Redesigning a nanobody against a Thermoprotei transcriptional repressor

The target is a transcriptional repressor from Thermoprotei, possibly just one domain of it: MEQSEYKKIIDVLKRKGHKITPQRLEIIRVILTERYKHPSLDEILNKVRQRVETVSFSTLYSTIMMLEELNMLKTFEHGGRMRVEADTSPHINIIDTETGKVIDLYDEKLIKEIINKIRSKIGKDVNKLMVNVIVY

The starting nanobody, numbered sequentially along its chain: QVQLVESGGGLVQAGGSLRLSCAASGSTISTYAMGWYRQAPGKQRDFLAVISSSGKPYYADSVKGRFTISRDNAKNTAYLQMNSLKVEDTAVYYCAAISISRGIIEYWGQGTQVTVSS

Predicted structure:
């Protein structure tokens, strides 16, 4: 399943004419492997450099921005750091401001209810929606 | 082809401010992420900040809160506002245009000297 998602991303990148390098391959692998941890860019860079020491920040940043432009991940700010959400299955991120943790909620019925209420409030048909719930 | 020219460098007292500009010519920078780097004598070139084509910035920890990156695509220019400068900020500052498609720095500026005196 993770290997299938990896191949799907690579295929889309090739079809869109993006350059596939060993550095980009390792970045994508780490993003998918660590996706449930919502890693920051510096955490991803540190992890990638364990196998490909020469990866620059510019290569990491450009790869993440490319994937976000293709709607294959989202970035969000938490704790003063840019973090990556690469799980595209429907869920709610709960950001707990006391602990600093991000908790994923996978309640399909609740998610559908929230999405429907949001759609009625904003008057737009949105197919992809990122909902973060911040608890004070 | 894109040419990048930095300006706004110079001598400043510690605690002071400078605003660097990176004017691009030859082609638009609208599809590039724009970055700022610096290199002190005898050291490697260090990443400072980057701003995406859509205006989303990211900062190295060493400058977060003191430096602000911005861009004006209509003027084909990127900026680095540097506040609360320290002697250790003394370096040559470089602008970079980063190709999202190729994942590399495609163009570098020639650099502008920033010197912070105590």
């Amino acid at each position: 399943m993770e290997q299938s998602e990896y191949k799907k991303i690579i295929d889309v990148l090739k079809r869109k004419g993006h350059k596939i390098t060993p550095q980009r391959l390792e970045i994508i692998r780490v993003i998918l492997t660590e996706r449930y941890k919502h890693p920051s860019l510096d955490e991803i860079l540190n992890k990638v450099r364990q196998r490909v020491e020469t990866v620059s920040f510019s290569t990491l940043y450009s790869t993440i921005m490319m994937l976000e432009e293709l709607n294959m991940l989202k970035t969000f700010e938490h704790g003063g750091r840019m973090r990556v959400e690469a799980d595209t299955s429907p869920h709610i991120n709960i950001i707990d401001t006391e602990t600093g943790k991000v908790i994923d909620l996978y309640d399909e019925k609740l998610i559908k209810e929230i999405i429907n209420k949001i759609r009625s409030k904003i008057g737009k048909d949105v197919n992809k929606l990122m909902v973060n719930v911040i608890v004070y | 082809q894109v040419q990048l020219v930095e300006s706004g460098g110079g001598l400043v007292q510690a605690g002071g401010s400078l605003r660097l500009s990176c004017a691009a010519s030859g082609s638009t920078i609208s599809t590039y992420a724009m970055g700022w780097y610096r290199q002190a004598p005898g050291k490697q070139r260090d990443f400072l900040a980057v701003i995406s084509s859509s205006g989303k910035p990211y900062y190295a920890d060493s400058v977060k809160g003191r430096f602000t990156i911005s861009r004006d695509n209509a003027k084909n220019t990127a900026y680095l506002q540097m506040n609360s400068l320290k002697v250790e900020d003394t370096a040559v500052y470089y602008c970079a245009a980063i190709s999202i498609s190729r994942g590399i720095i495609e163009y570098w500026g020639q650099g502008t000297q920033v010197t912070v005196s105590s």

All the structures and binding outcomes here come from computation, and none has been measured.

The first variant changes the binder's S to D at position 52 and G to H at position 103, and it scores below the starting design, our initial baseline. S52 in CDR2 lies against target Y61 and M65, while G103 in CDR3 makes a backbone hydrogen bond to target T59. The variant has no reliable pose, so the cause is unclear.

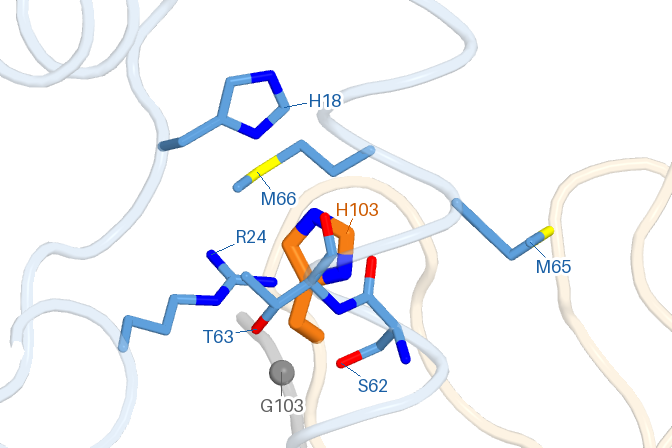
G to H at 103, overlaid on the earlier pose near target R24, S62 and T63, with the old side chain gray, the new one orange and target residues blue. Dashes in these pictures mark polar contacts in a single prediction; the text counts only contacts that most of the models share.

Y to F at position 58 with S to L at position 101 underperforms in silico. The binder's Y58 rests on target L41, F57 and M82, and its S101 forms backbone hydrogen bonds with target K19 and R24. Both substitutions remove a hydroxyl, but the new contacts are uncertain.

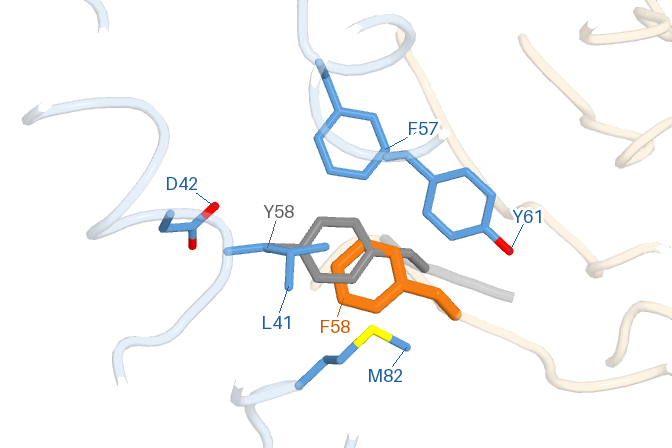
Y to F at 58, with target L41, F57 and M82.

Pairing S to Y at position 101 with I to L at position 105 is computed to be unfavorable. These CDR3 substitutions put a ring where serine meets target K19 and R24, and reshape the side chain touching target S58. No trustworthy placement emerges.

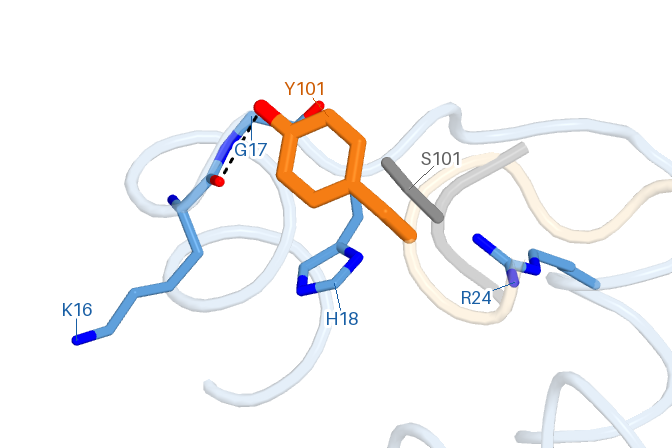
S to Y at 101, with target H18 and R24.

With S to G at position 101 and R to Y at position 102, the nanobody is expected to be a weaker binder. Its R102 only grazes target K19 and R24. Glycine might loosen the loop, though the modelled complex is too uncertain to tell.

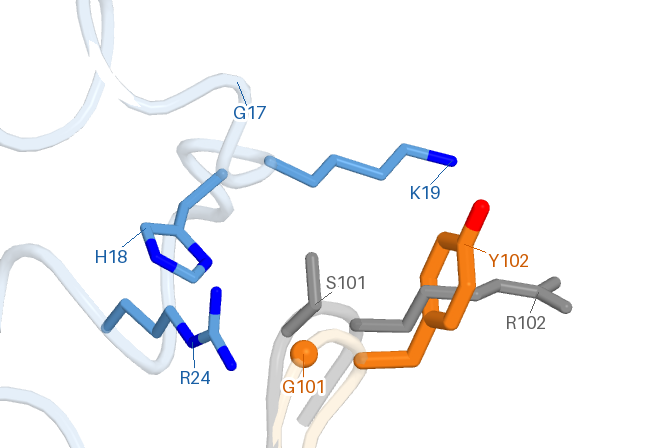
S to G at 101 and R to Y at 102, with target K19 and R24.

Next, I to V at position 51 and Y to N at position 58 score below the baseline. The binder's I51 hardly reaches the target. The pose is unresolved, but asparagine plausibly covers target L41, F57 and M82 less well than a ring.

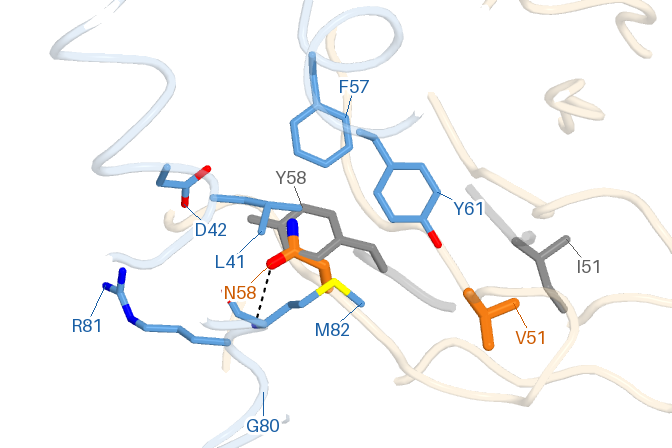
Y to N at 58 and I to V at 51, with target L41, F57 and M82.

V to I at position 50, together with I to V at position 51, outperforms in silico and becomes the baseline. The binder's V50 touched target F57 and Y61, whereas I50 meets target S58 and Y61, and V51 remains peripheral. Binder K56 gains target M65, while binder I100 and I105 lose target S62 and S58, respectively. The larger side chain at 50 may fit more snugly, though neither substitution is tested alone.

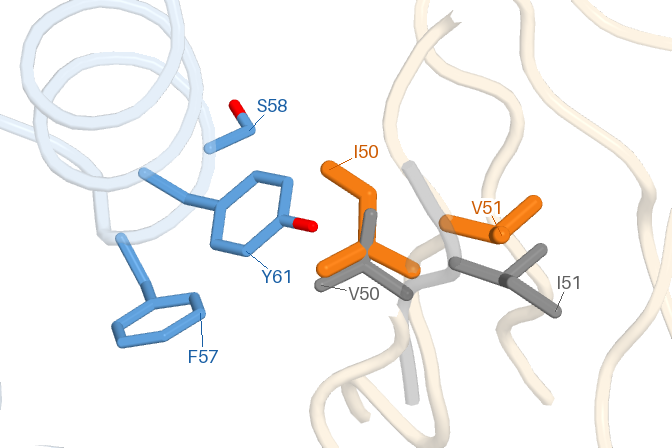
V to I at 50 and I to V at 51, with target F57, S58 and Y61.

A variant with I to V at position 50, Y to W at position 58 and R to T at position 102 is expected to be a much weaker binder. It replaces a tyrosine that now also touches target Y61 and hydrogen bonds to target D42. Without a dependable pose, the three effects cannot be separated.

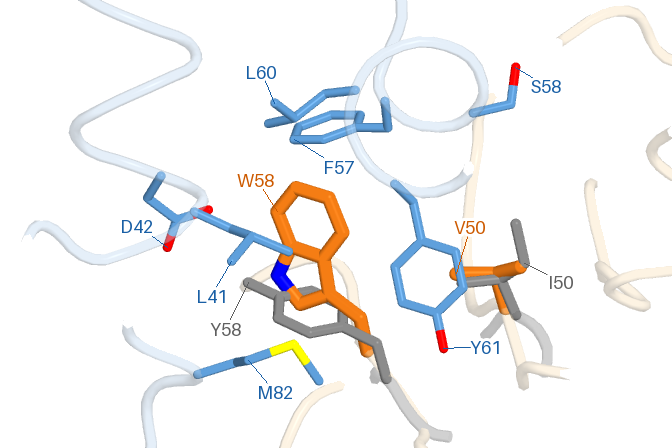
Y to W at 58 and I to V at 50, with target D42, F57 and Y61.

Combining Y to P at position 58, I to T at position 98 and G to N at position 103 scores far below the baseline. Proline removes the aromatic ring, and threonine makes the contact with target S58 more polar. Where this variant would sit is unclear.

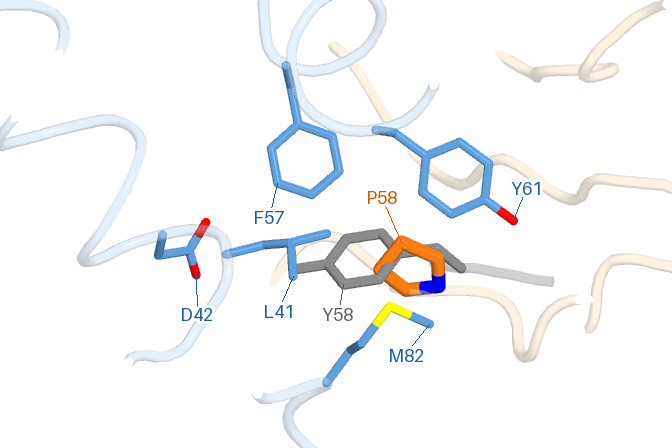
Y to P at 58, with target L41, F57 and M82.

A to L at position 33, I to K at position 100 and R to T at position 102 are together computed to be favorable, and all carry forward. In CDR1, L33 reaches target Y61 and S62, where alanine had no stable contact. Binder K100 keeps its backbone hydrogen bond to target R24 and trades contact with target M66 for a salt bridge to E69. Binder T102 settles against target K19, removing a positive charge from a basic neighborhood. Any of these could offset binder S52 losing target Y61.

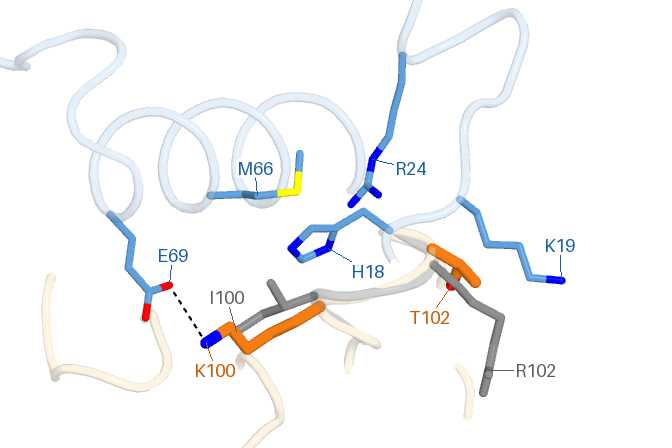
I to K at 100 and R to T at 102, with target K19, R24 and E69.

S to N at position 52 plus T to S at position 102 underperforms badly in silico. Binder N52 gains a backbone hydrogen bond to target Y61 but leaves M65, and binder S102 merely brushes target K19 and its surroundings. The salt bridge from binder K100 to target E69 also disappears, which may contribute.

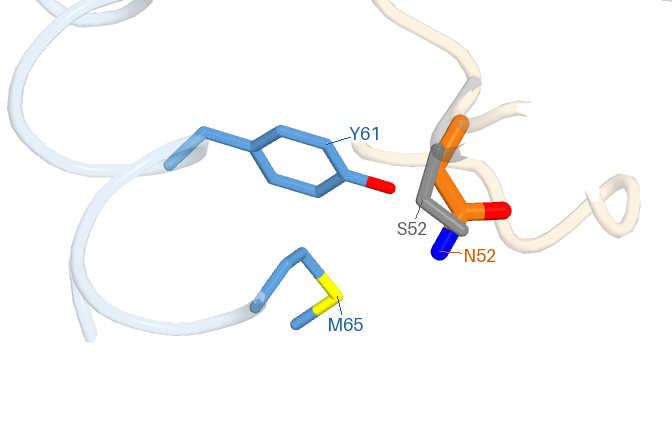
S to N at 52, with target Y61 and M65.

Changing P to Y at position 57 and G to Q at position 103 is computed to be strongly unfavorable. The binder's P57 only skims target Y61 and M82, while its G103 hydrogen bonds to target T59. No convincing pose is available to explain the drop.

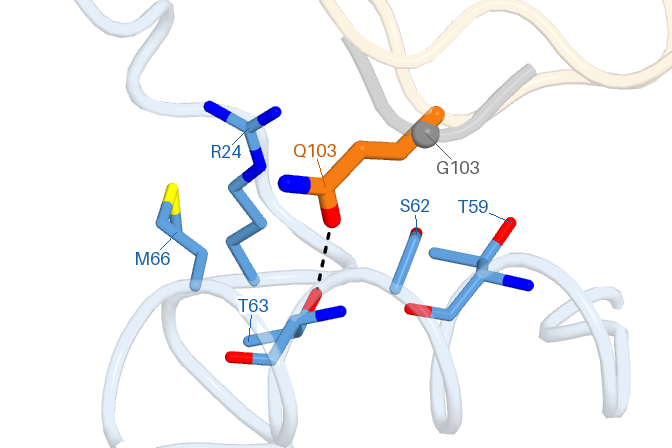
G to Q at 103, with target R24, T59 and S62.

The variant with K to S at position 56 and Y to R at position 58 scores far below the baseline. The binder's K56 lies along target M65 and M82, forms a salt bridge with E68 and hydrogen bonds to T75. Serine is uncharged and probably too short for that job, although the new arrangement is uncertain.

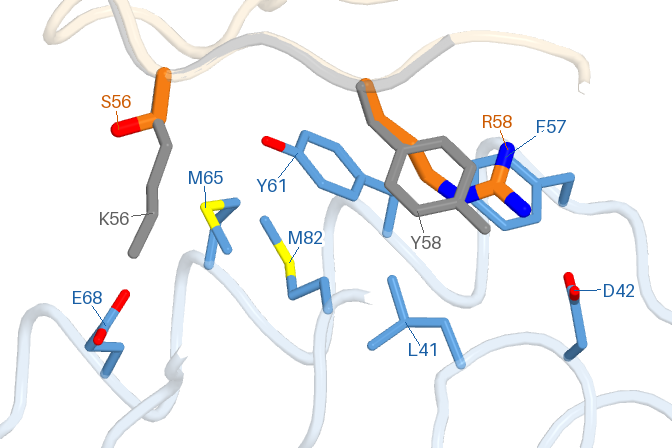
Y to R at 58 and K to S at 56, overlaid on the earlier pose near target F57, E68 and M82.

Y to N at position 58 with G to P at position 103 is expected to give a much weaker binder. Binder N58 keeps target F57 and Y61 but loses L41 and M82, suggesting it is too small for this hydrophobic patch. Binder P103 touches target R24 and T59, but the main-chain pairing with T59 is gone, consistent with proline's missing amide hydrogen.

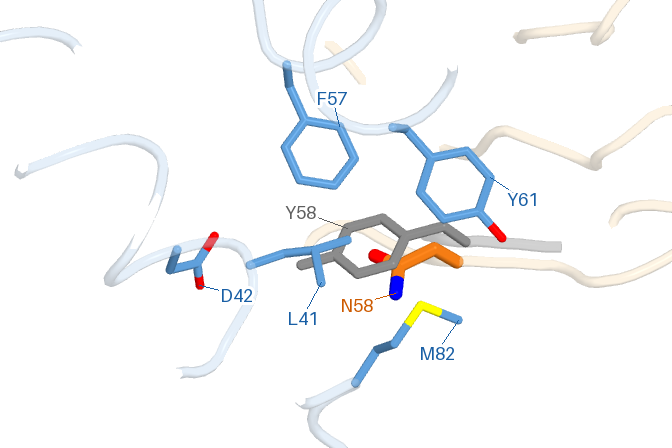
Y to N at 58, with target L41, F57, Y61 and M82.

In silico, L to M at position 33 and G to V at position 103 underperform by a wide margin. Methionine replaces the leucine against target Y61 and S62, and valine brings a nonpolar branch toward polar target T59. The complex cannot be modelled reliably.

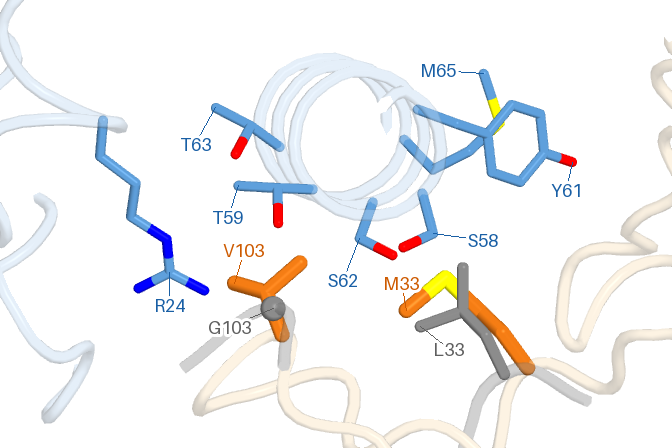
G to V at 103 and L to M at 33, with target T59, Y61 and S62.

I to F at position 50 alongside Y to R at position 58 is computed to be highly unfavorable. Both original residues touch target Y61. Phenylalanine might crowd that spot, and arginine brings charge to a hydrophobic patch, but no settled pose confirms either idea.

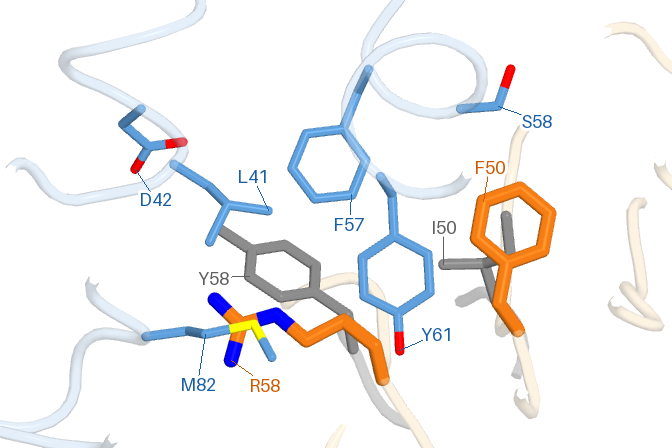
Y to R at 58 and I to F at 50, with target F57, Y61 and M82.

V to I at position 51 and G to D at position 103 score far above the baseline and are carried forward. Position 51 has no stable target contact before or after. Binder D103 gives up glycine's main-chain pairing with target T59 but keeps a backbone hydrogen bond to it, adds a salt bridge to target R24 and hydrogen bonds to target S62 and T63. A short carboxylate suits this pocket of positive charge and hydroxyls, making it the likelier cause, even as binder S101 and T102 lose target K19.

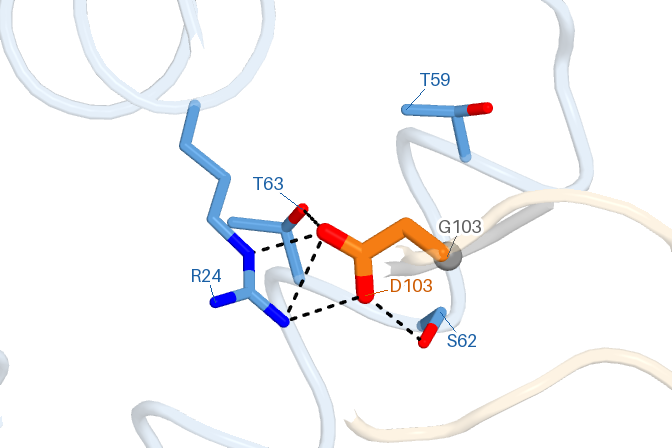
G to D at 103, with target R24, T59, S62 and T63.

With L to M at position 33 and K to R at position 56, the design is expected to be a far weaker binder. Binder M33 keeps leucine's partners, and binder R56 retains target E68 and T75 but loses M82. Binder D103 also loses its hydrogen bond to target T63. These modest changes only partly explain so large a drop.

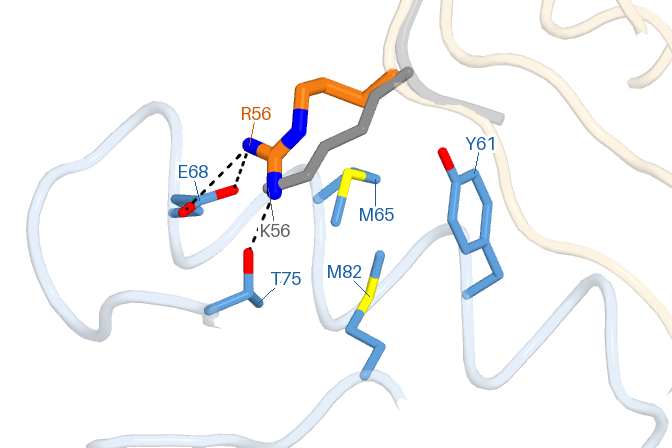
K to R at 56, with target E68, T75 and M82.

I to V at position 51 and Y to W at position 58 underperform heavily in silico. Binder V51 just grazes target Y61, and W58 gains target D42 and L60 while losing M82. Despite added contacts at binder S52 and I98, D103 loses hydrogen bonds to target T59 and T63. The larger ring may shift the nanobody at CDR3's expense.

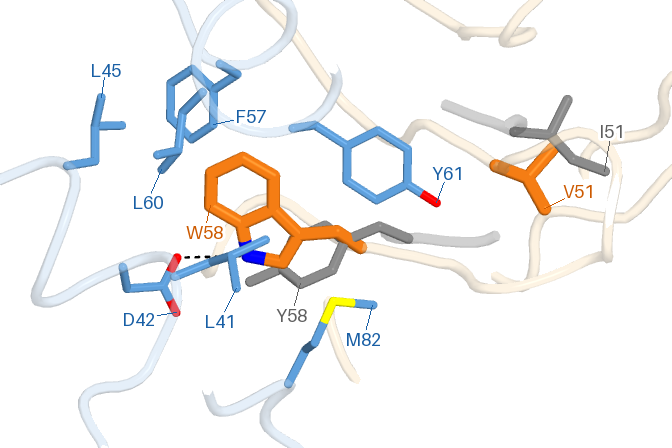
Y to W at 58 and I to V at 51, with target L41, F57, L60 and M82.

The best design carries L33, I50, K100, T102 and D103, and scores far above the start with a confidently predicted interface: QVQLVESGGGLVQAGGSLRLSCAASGSTISTYLMGWYRQAPGKQRDFLAIISSSGKPYYADSVKGRFTISRDNAKNTAYLQMNSLKVEDTAVYYCAAISKSTDIIEYWGQGTQVTVSS

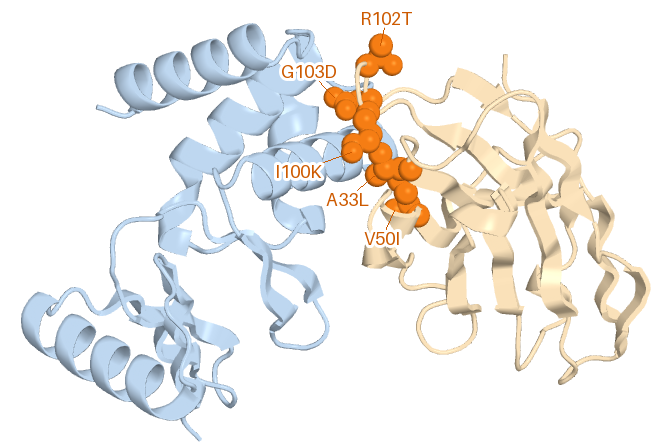
The final complex, with the target pale blue, the binder pale orange and side chains that differ from the start as orange spheres.

The predictions favor a binder that covers this target's hydrophobic patch and answers the charges around it. Binder Y58 spans target L41, F57, Y61 and M82, framework F47 adds contact with F57, and aliphatic L33 and I50 meet target Y61. Lysines at binder positions 56 and 100 pair with target E68 and E69, and a small serine at 52 sits against target M65. Aspartate at 103 engages target R24, T59, S62 and T63, while the backbone at 100 and 101 also holds R24.

The predictions discourage replacing binder Y58, K56, S52 or S101, or putting histidine, asparagine, glutamine, proline or valine at 103. Each of those substitutions came with others, so these are cautions about combinations, and they do not establish the effect of any single change.